The target is S-adenosylmethionine decarboxylase proenzyme: MMEEYSTFGRHCAVDAWGIDFELINDAEFLKSRMVEAAEKSGAHVLSVQYKQFEPQGATVLVLLSESHLSIHTYPEKGFAALDCYTCGDTVDPEVAINYLLGILKPETAYPKLLKRGEGPIEIIR

The starting binder is a nanobody, numbered sequentially along its chain: QLQLQESGPGLVKPSETLSLTCTVSGGSSSLLVAFWGWIRQPPGKGLEWIGHIFVGQDPIYNPSLENRVTISVDTSKNQFSLKLSSVTAADTAVYYCARSLVINRGRFLENIDYRGQGTLVTVSS

In silico complex, binder last:
């Protein structure tokens, strides 16, 4: 009974550099790709908030039943910060992140994967 | 930590297909959010990039080999493979599988962070 509600989660964070300005300055494009990424991972999308900033930049926040997927962009620097946090062990946050990186095609990306909710936060890789 | 292990026949007859598998194990051994590739070192020569793949995308191959090479991934087994068709004595080399976290086409060799021990493949009658 008490073990039915686990606090376990995985959190993938990525700093990605060298992305085409046009790709990451288009909040509608990013929103659509983010929903696709979440669905391909098996996550359930509850809602999306997004903003196209002036003069450039975008933020997309996807609320999932399993927690969230987000992106924040700095097109003038070719930079995007992505993260995906999923509770439990049925949805792998790297699936959504992998999908988005395949679309954005950054020159470089620096990922970290965290294990949470089972003692101190642990960096898995 | 992360371990990469090449496997396959060490002797291949001329005109046949060289086939190798890389098994990824240890630590955080997921194939996602990384580049996976094959390199080789012919006797007395430097390292030669064969090709690499990002899961979910088409492989990228060395143009000198692209007509004869296929790289594929099996995420369920944490494996990726190399097939090199129509081999000749010139294909005799130590073959290595490798990983890079730098997500960029054409810069695989510069960014390898893990490499297998290598396996000698001899092309001979």
């Amino acid at each position: 009974m008490m073990e039915e509600y686990s606090t376990f989660g995985r959190h993938c964070a990525v700093d990605a550099w060298g992305i085409d300005f046009e790709l990451i300055n288009d909040a509608e494009f990013l929103k659509s790709r983010m929903v696709e990424a979440a669905e391909k991972s098996g996550a359930h999308v509850l809602s999306v908030q997004y903003k196209q900033f002036e003069p450039q930049g975008a933020t997309v926040l996807v609320l999932l039943s399993e927690s969230h997927l987000s992106i924040h962009t700095y097109p003038e620097k070719g930079f995007a910060a992505l993260d995906c946090y999923t509770c439990g062990d049925t949805v792998d946050p790297e699936v959504a992140i992998n999908y988005l990186l395949g679309i954005l095609k950054p020159e470089t990306a620096y990922p970290k994967l965290l294990k949470r909710g089972e003692g101190p936060i642990e960096i898995i890789r | 930590q992360l371990q990469l292990q090449e496997s396959g026949p060490g002797l291949v007859k001329p005109s046949e297909t060289l086939s190798l598998t890389c098994t990824v194990s240890g630590g955080s051994s997921s194939l996602l959010v990384a580049f996976w590739g094959w390199i080789r070192q012919p006797p007395g020569k430097g390292l030669e990039w064969i090709g690499h793949i990002f899961v979910g995308q088409d492989p990228i191959y060395n143009p000198s080999l692209e007509n004869r090479v296929t790289i594929s991934v099996d995420t369920s087994k944490n494996q990726f493979s190399l097939k090199l068709s129509s081999v000749t004595a010139a294909d005799t080399a130590v073959y290595y599988c490798a990983r890079s976290l730098v997500i960029n086409r054409g810069r695989f060799l510069e960014n390898i962070d893990y490499r297998g021990q290598g396996t000698l493949v001899t092309v001979s009658s």

All structures and binding changes here are computed, not measured.

Is Val55Trp likely to make the binder stickier? In CDR2, Val55 hydrogen-bonds through its backbone to target Asn98.

Result: No, likely far less sticky. No reliable binding pose emerges, perhaps because tryptophan is too bulky for so close an approach. The starting design remains the incumbent.

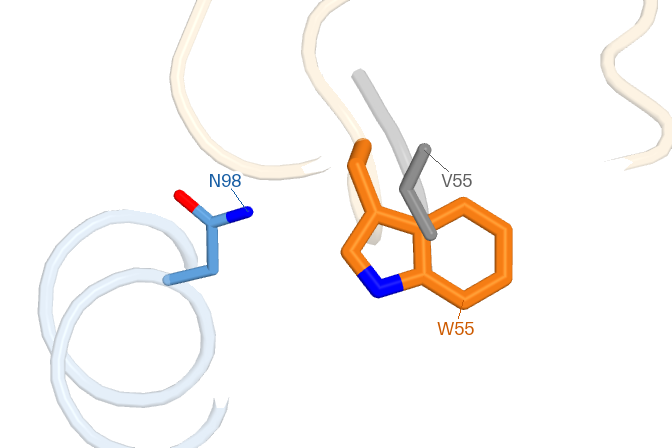
Val55Trp beside target Asn98, with the old side chain gray, the new one orange and the target blue. Each close-up shows one of several predicted models, with close polar atoms joined by dashes; the text follows the consensus of the predictions, so the two can differ.

What is the net effect of Val33Leu? In CDR1, Val33 nestles against target Glu94, Ile97, Asn98 and Pro111, its backbone hydrogen-bonded to Asn98.

Result: A predicted net gain, making this variant the incumbent. Leucine keeps the same partners and may fill the space between helix and strand more fully. Contacts also shift elsewhere, with binder Asn104 now bonding to the backbone of target Lys105.

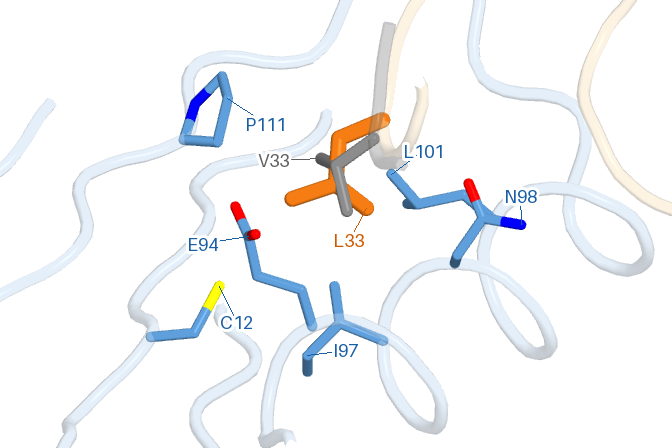
Val33Leu among target Glu94, Ile97, Asn98 and Pro111.

Is it true that Gly106Arg would leave binding unaffected? Gly106, in CDR3, has no lasting contact with the target.

Result: No, binding is predicted to rise, and the swap is kept. Arginine forms a salt bridge with target Glu107, and this pairing of opposite charges probably explains the gain.

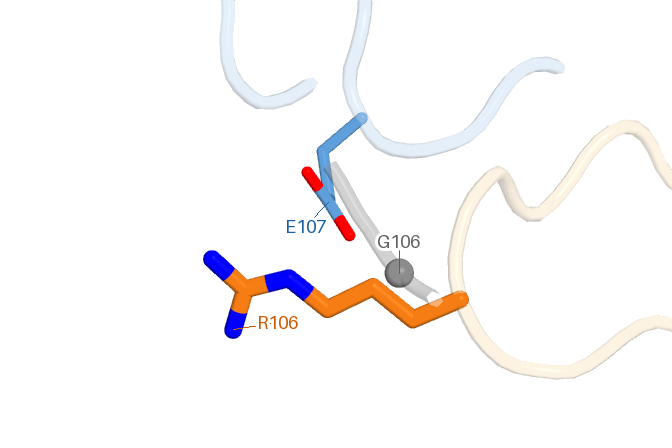
Gly106Arg beside target Glu107.

With Ser30Thr + Leu32Phe + Asn104Asp, is binding tightened or loosened? In CDR1, Ser30 grazes target Glu94 and Arg125, while Leu32 rests on target Glu94, Val95 and Asn98. In CDR3, Asn104 skims target Glu107 and Thr108.

Result: Loosened, by the look of the prediction, so the incumbent stays. Thr30 hydrogen-bonds to target Glu94, Phe32 loses that residue, and Asp104 meets target Thr108. The ring may fit the helix poorly, but no swap is isolated.

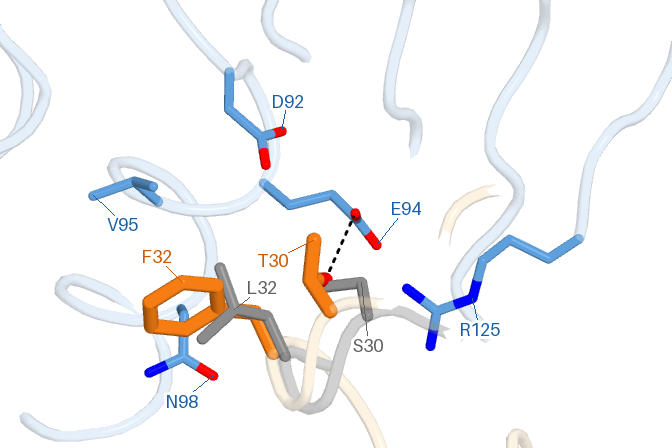
Ser30Thr + Leu32Phe near target Glu94, Val95, Asn98 and Arg125.

Is Ser30Tyr + Asn104Lys + Arg105Asn worth making? Binder Ser30 and Asn104 make only glancing contacts, but Arg105 lies against target Glu107, their backbones hydrogen-bonded.

Result: Probably not; binding is predicted to fall sharply. Tyr30 reaches target Arg125, but binder Ser28 and Leu32 lose their hold there. Lys104 adds little contact and Asn105 disengages. Weakened anchoring of both loops may be responsible.

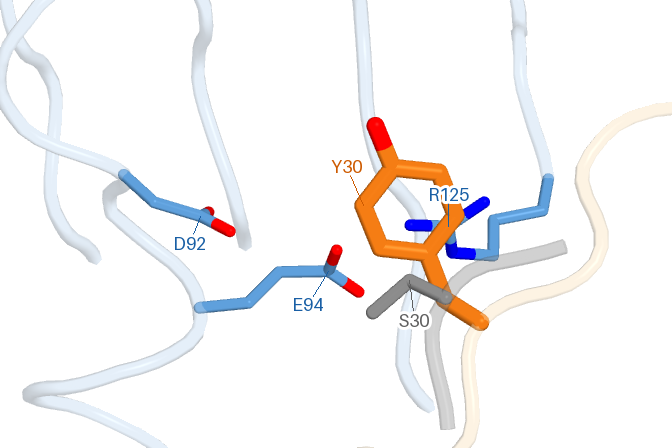
Ser30Tyr near target Asp92, Glu94 and Arg125.

Is Phe54Asn + Ile103Phe + Asn104Tyr predicted to bind more tightly or more loosely than the incumbent? Phe54, in CDR2, covers target Asn98 and Leu101. Ile103, beside the lightly engaged Asn104, contacts target Ala109 and Pro111 and pairs backbones with Ala109.

Result: More loosely, in the model. Asn54 hydrogen-bonds to target Asn98, Phe103 loses the pairing, and Tyr104 settles on target Lys105 and Pro106. Lost hydrophobic contact and a displaced CDR3 could both contribute.

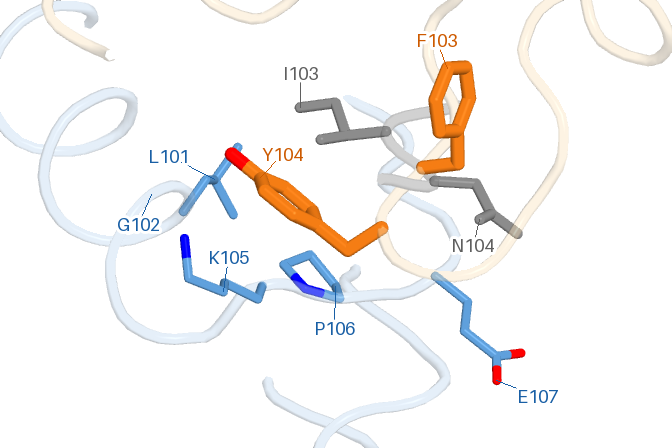
Ile103Phe + Asn104Tyr near target Lys105, Pro106 and Glu107, with the old binder overlaid on the new pose.

Is Asn104Asp alone likely to make the binder stickier? Asn104 only brushes target Glu107 and Thr108.

Result: No, likely unchanged, and it is not kept. Aspartate leans on target Thr108, while binder Arg106 loses some contact with target Glu107. The earlier loss with Ser30Thr + Leu32Phe + Asn104Asp therefore probably involves the CDR1 swaps.

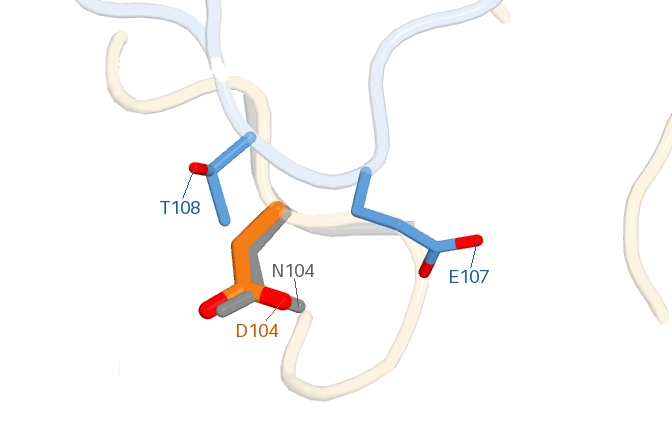
Asn104Asp beside target Glu107 and Thr108.

What is the net effect of Ile103Asn? Ile103 sits against target Ala109 and Pro111, sharing a backbone hydrogen bond with Ala109.

Result: A predicted net loss. Asn103 pairs with target Glu107 instead, and binder Leu101 takes over the bond to target Ala109. Without a hydrophobic anchor, the loop seems to slip along the strand.

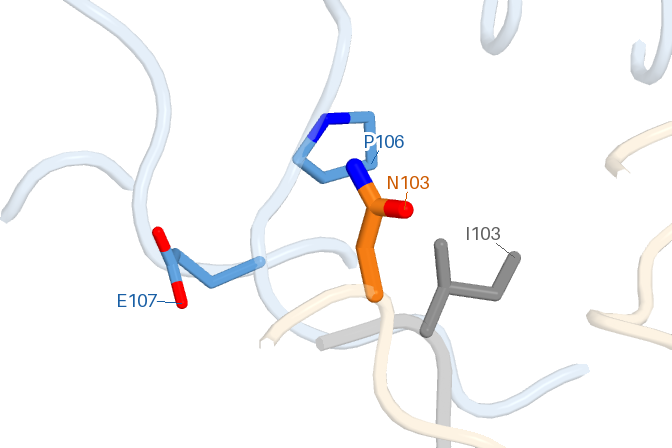
Ile103Asn near target Pro106 and Glu107, with the old binder overlaid on the new pose.

Is it true that Ser28Asp + Leu33Val + Asn104Asp would leave binding unaffected? Ser28, in CDR1, bonds to the backbone of target Ile124 and touches Arg125. Leu33 sits by target Ile97 and Pro111, and Asn104 skims target Glu107 and Thr108.

Result: No, binding is expected to rise, and all three swaps enter the incumbent. Asp28 forms a salt bridge with target Arg125, Val33 keeps leucine's packing partners, and Asp104 meets target Thr108. The new charge pair is a plausible contributor, though this variant does not isolate it.

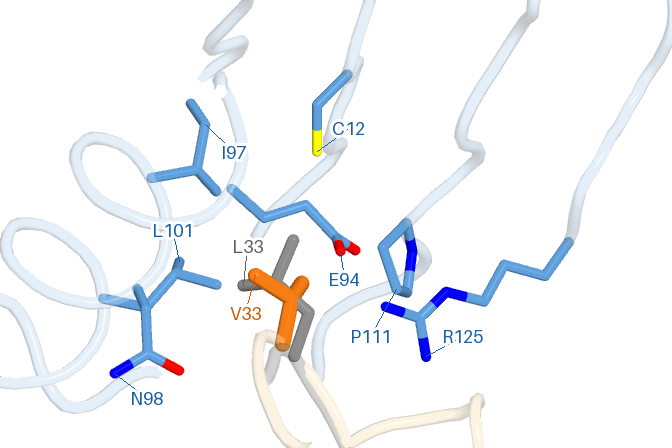
Leu33Val among target Glu94, Ile97, Asn98 and Pro111.

With Val33His, is binding tightened or loosened? Val33 is surrounded by target Glu94, Ile97, Asn98 and Pro111.

Result: Greatly loosened, the model suggests, with no dependable pose. A rigid, polar ring probably suits this partly hydrophobic site much less than valine or leucine.

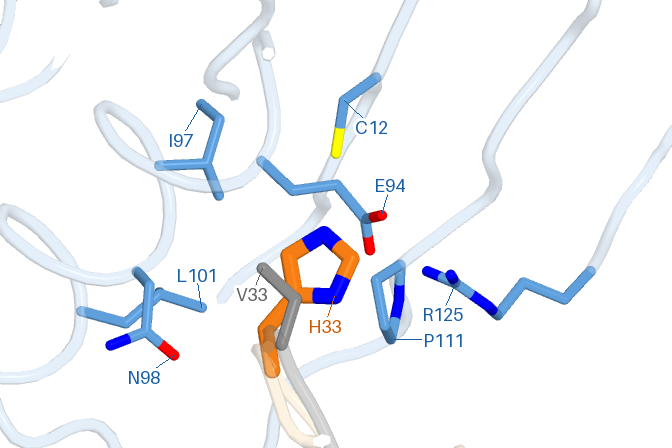
Val33His among target Glu94, Ile97, Asn98 and Pro111.

Is Ile103Leu worth making? Ile103 now rests on target Ala109 and pairs with its backbone.

Result: Not for binding; no change is expected, and isoleucine stays. Leucine preserves both interactions and also reaches target Pro111, so either aliphatic shape appears to serve.

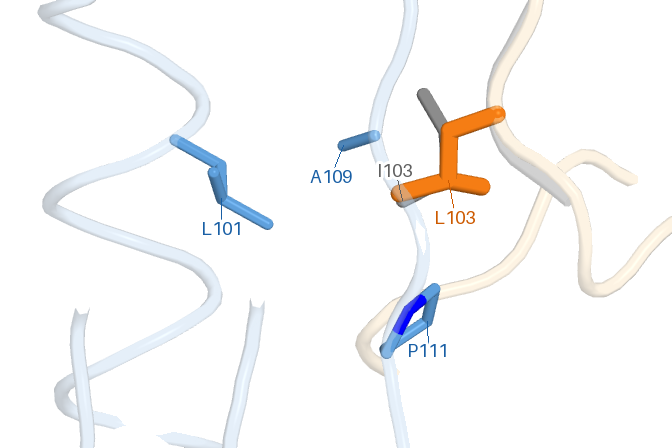
Ile103Leu beside target Leu101, Ala109 and Pro111.

Is Asp28Val expected to bind more tightly or more loosely than the incumbent? Asp28 touches target Ile124 and pairs its charge with target Arg125.

Result: More loosely, by prediction. Valine only grazes both residues and cannot form the salt bridge, which supports a role for the negative charge.

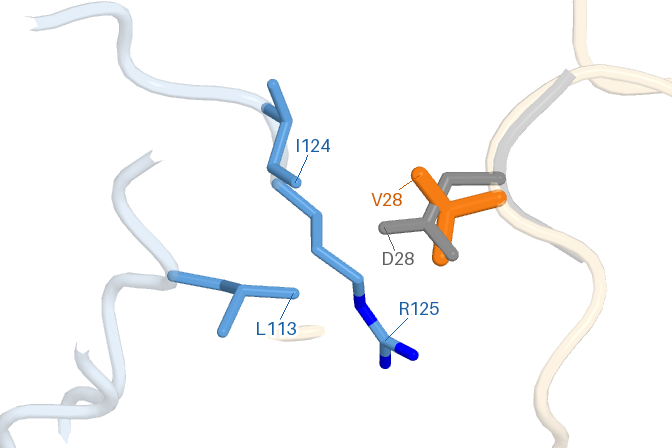
Asp28Val near target Leu113, Ile124 and Arg125.

Is Phe54Ile likely to make the binder stickier? Phe54 lies across Asn98 and Leu101 of the target helix.

Result: No, likely less sticky. Isoleucine hardly reaches either, and binder Gln57 trades its hydrogen bond with target Lys105 for one to the helix backbone. The ring's reach and broad face seem to matter.

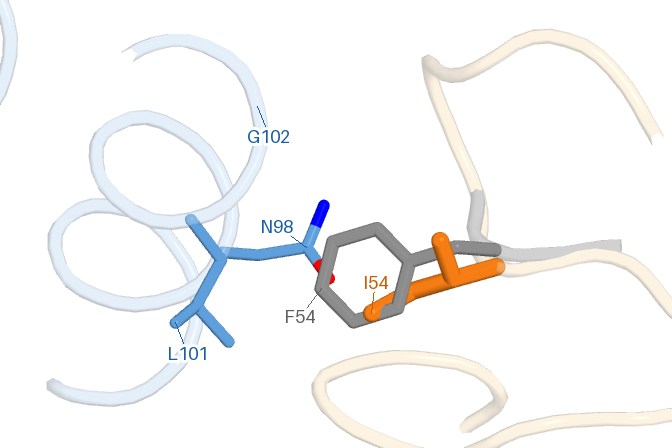
Phe54Ile beside target Asn98, Leu101 and Gly102.

What is the net effect of Val33Leu + Val102Ile + Leu109Gly? Val33 sits between the target's helix and Pro111. In CDR3, Val102 touches target Tyr110, and Leu109 has no regular target partner.

Result: A predicted net loss. Leu33 and Ile102 keep the same partners and Gly109 gains none, so the contacts do not explain it.

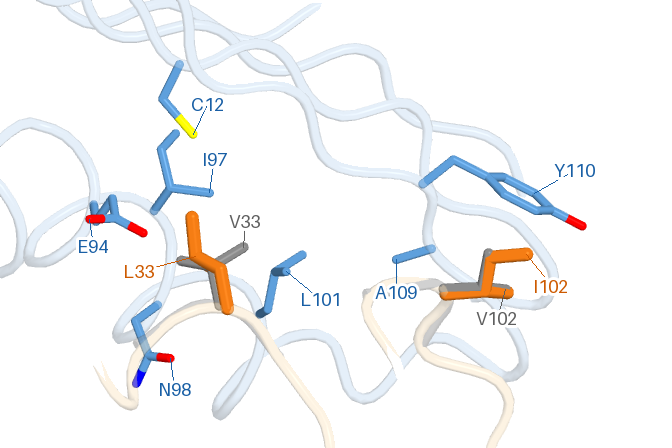
Val33Leu + Val102Ile near target Ile97, Asn98 and Tyr110.

Is it true that Val33Leu + Phe35Asp + Arg107Lys would leave binding unaffected? Val33 adjoins target Ile97 and Pro111, whereas binder Phe35 and Arg107 make no sustained target contact.

Result: Yes, essentially unaffected in the model, so the incumbent stays. Leu33 keeps valine's contacts, and the other two remain uninvolved. Leucine's earlier advantage may depend on the surrounding sequence or be offset here.

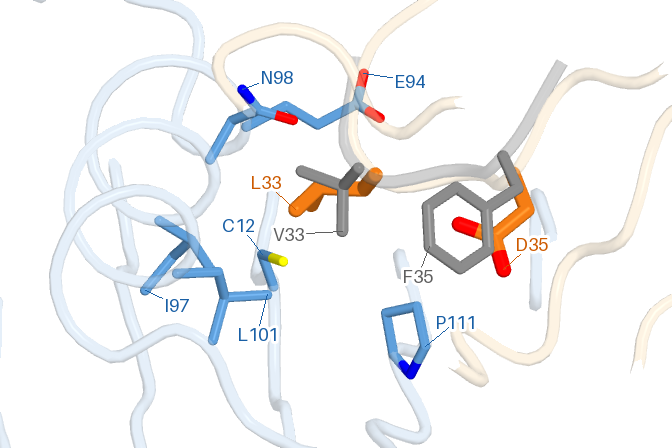
Val33Leu + Phe35Asp with target Glu94, Ile97, Asn98 and Pro111.

With Asp28Leu + Phe54Leu + Asp104Glu, is binding tightened or loosened? Asp28 bridges to target Arg125, Phe54 covers target Asn98 and Leu101, and Asp104 touches target Thr108.

Result: Greatly loosened, according to the prediction. Leu28 retains target Ile124 but lacks the salt bridge, Leu54 loses target Asn98, and Glu104 stays on target Thr108. The two losses may add up, consistent with the single swaps at those positions.

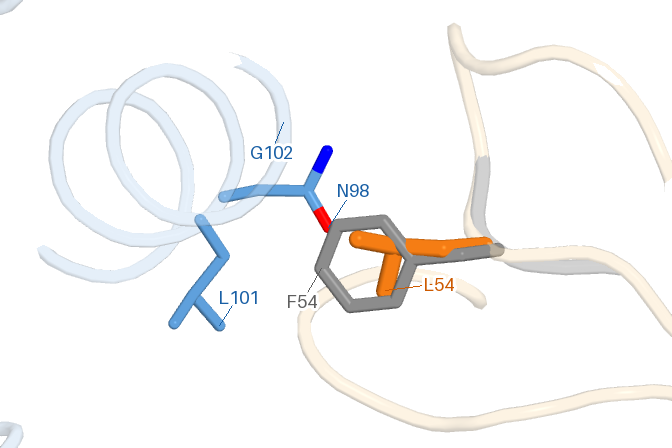
Phe54Leu beside target Asn98, Leu101 and Gly102.

Is Leu101Thr worth making? The binder's Leu101, in CDR3, leans on target Arg125.

Result: Not for binding; no change is expected, and leucine stays. Threonine only brushes target Ala109, Pro111 and Arg125, suggesting that leucine's contact contributes little.

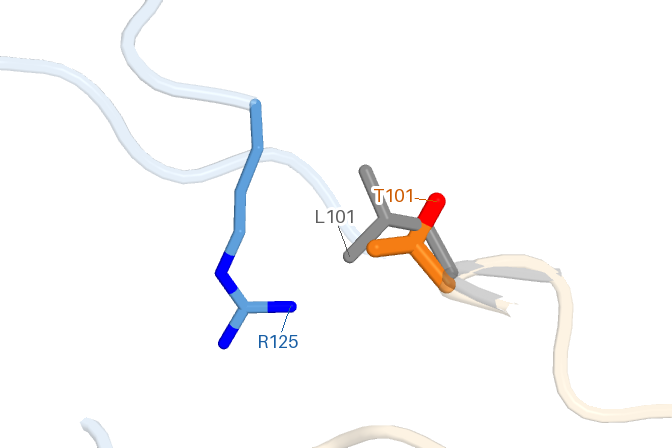
Leu101Thr beside target Arg125.

The best variant overall is Ser28Asp + Asn104Asp + Gly106Arg, predicted to bind far better than the start: QLQLQESGPGLVKPSETLSLTCTVSGGDSSLLVAFWGWIRQPPGKGLEWIGHIFVGQDPIYNPSLENRVTISVDTSKNQFSLKLSSVTAADTAVYYCARSLVIDRRRFLENIDYRGQGTLVTVSS

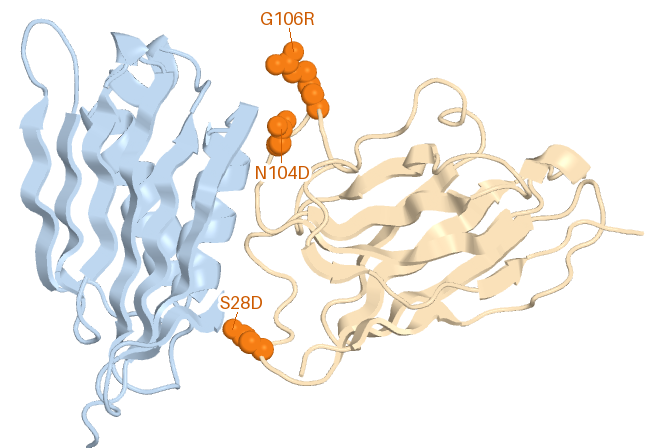
The final complex, with the target pale blue, the binder pale orange and the side chains that differ from the start as orange spheres.

The predictions favor a binder that combines hydrophobic packing with two charge pairs: binder Asp28 with target Arg125, and binder Arg106 with target Glu107. Against the helix around target Asn98, they favor valine or leucine at binder position 33, phenylalanine at 54, and keeping Leu32 and Val55. Along the target strand, they favor isoleucine or leucine at binder position 103, with backbone bonds from 103 and 105 to target Ala109 and Glu107. Binder position 104 accepts asparagine or aspartate, and 101 accepts leucine or threonine. The swaps predicted to hurt on their own, and so to avoid, put tryptophan at 55, histidine at 33, asparagine at 103, isoleucine at 54 or valine at 28.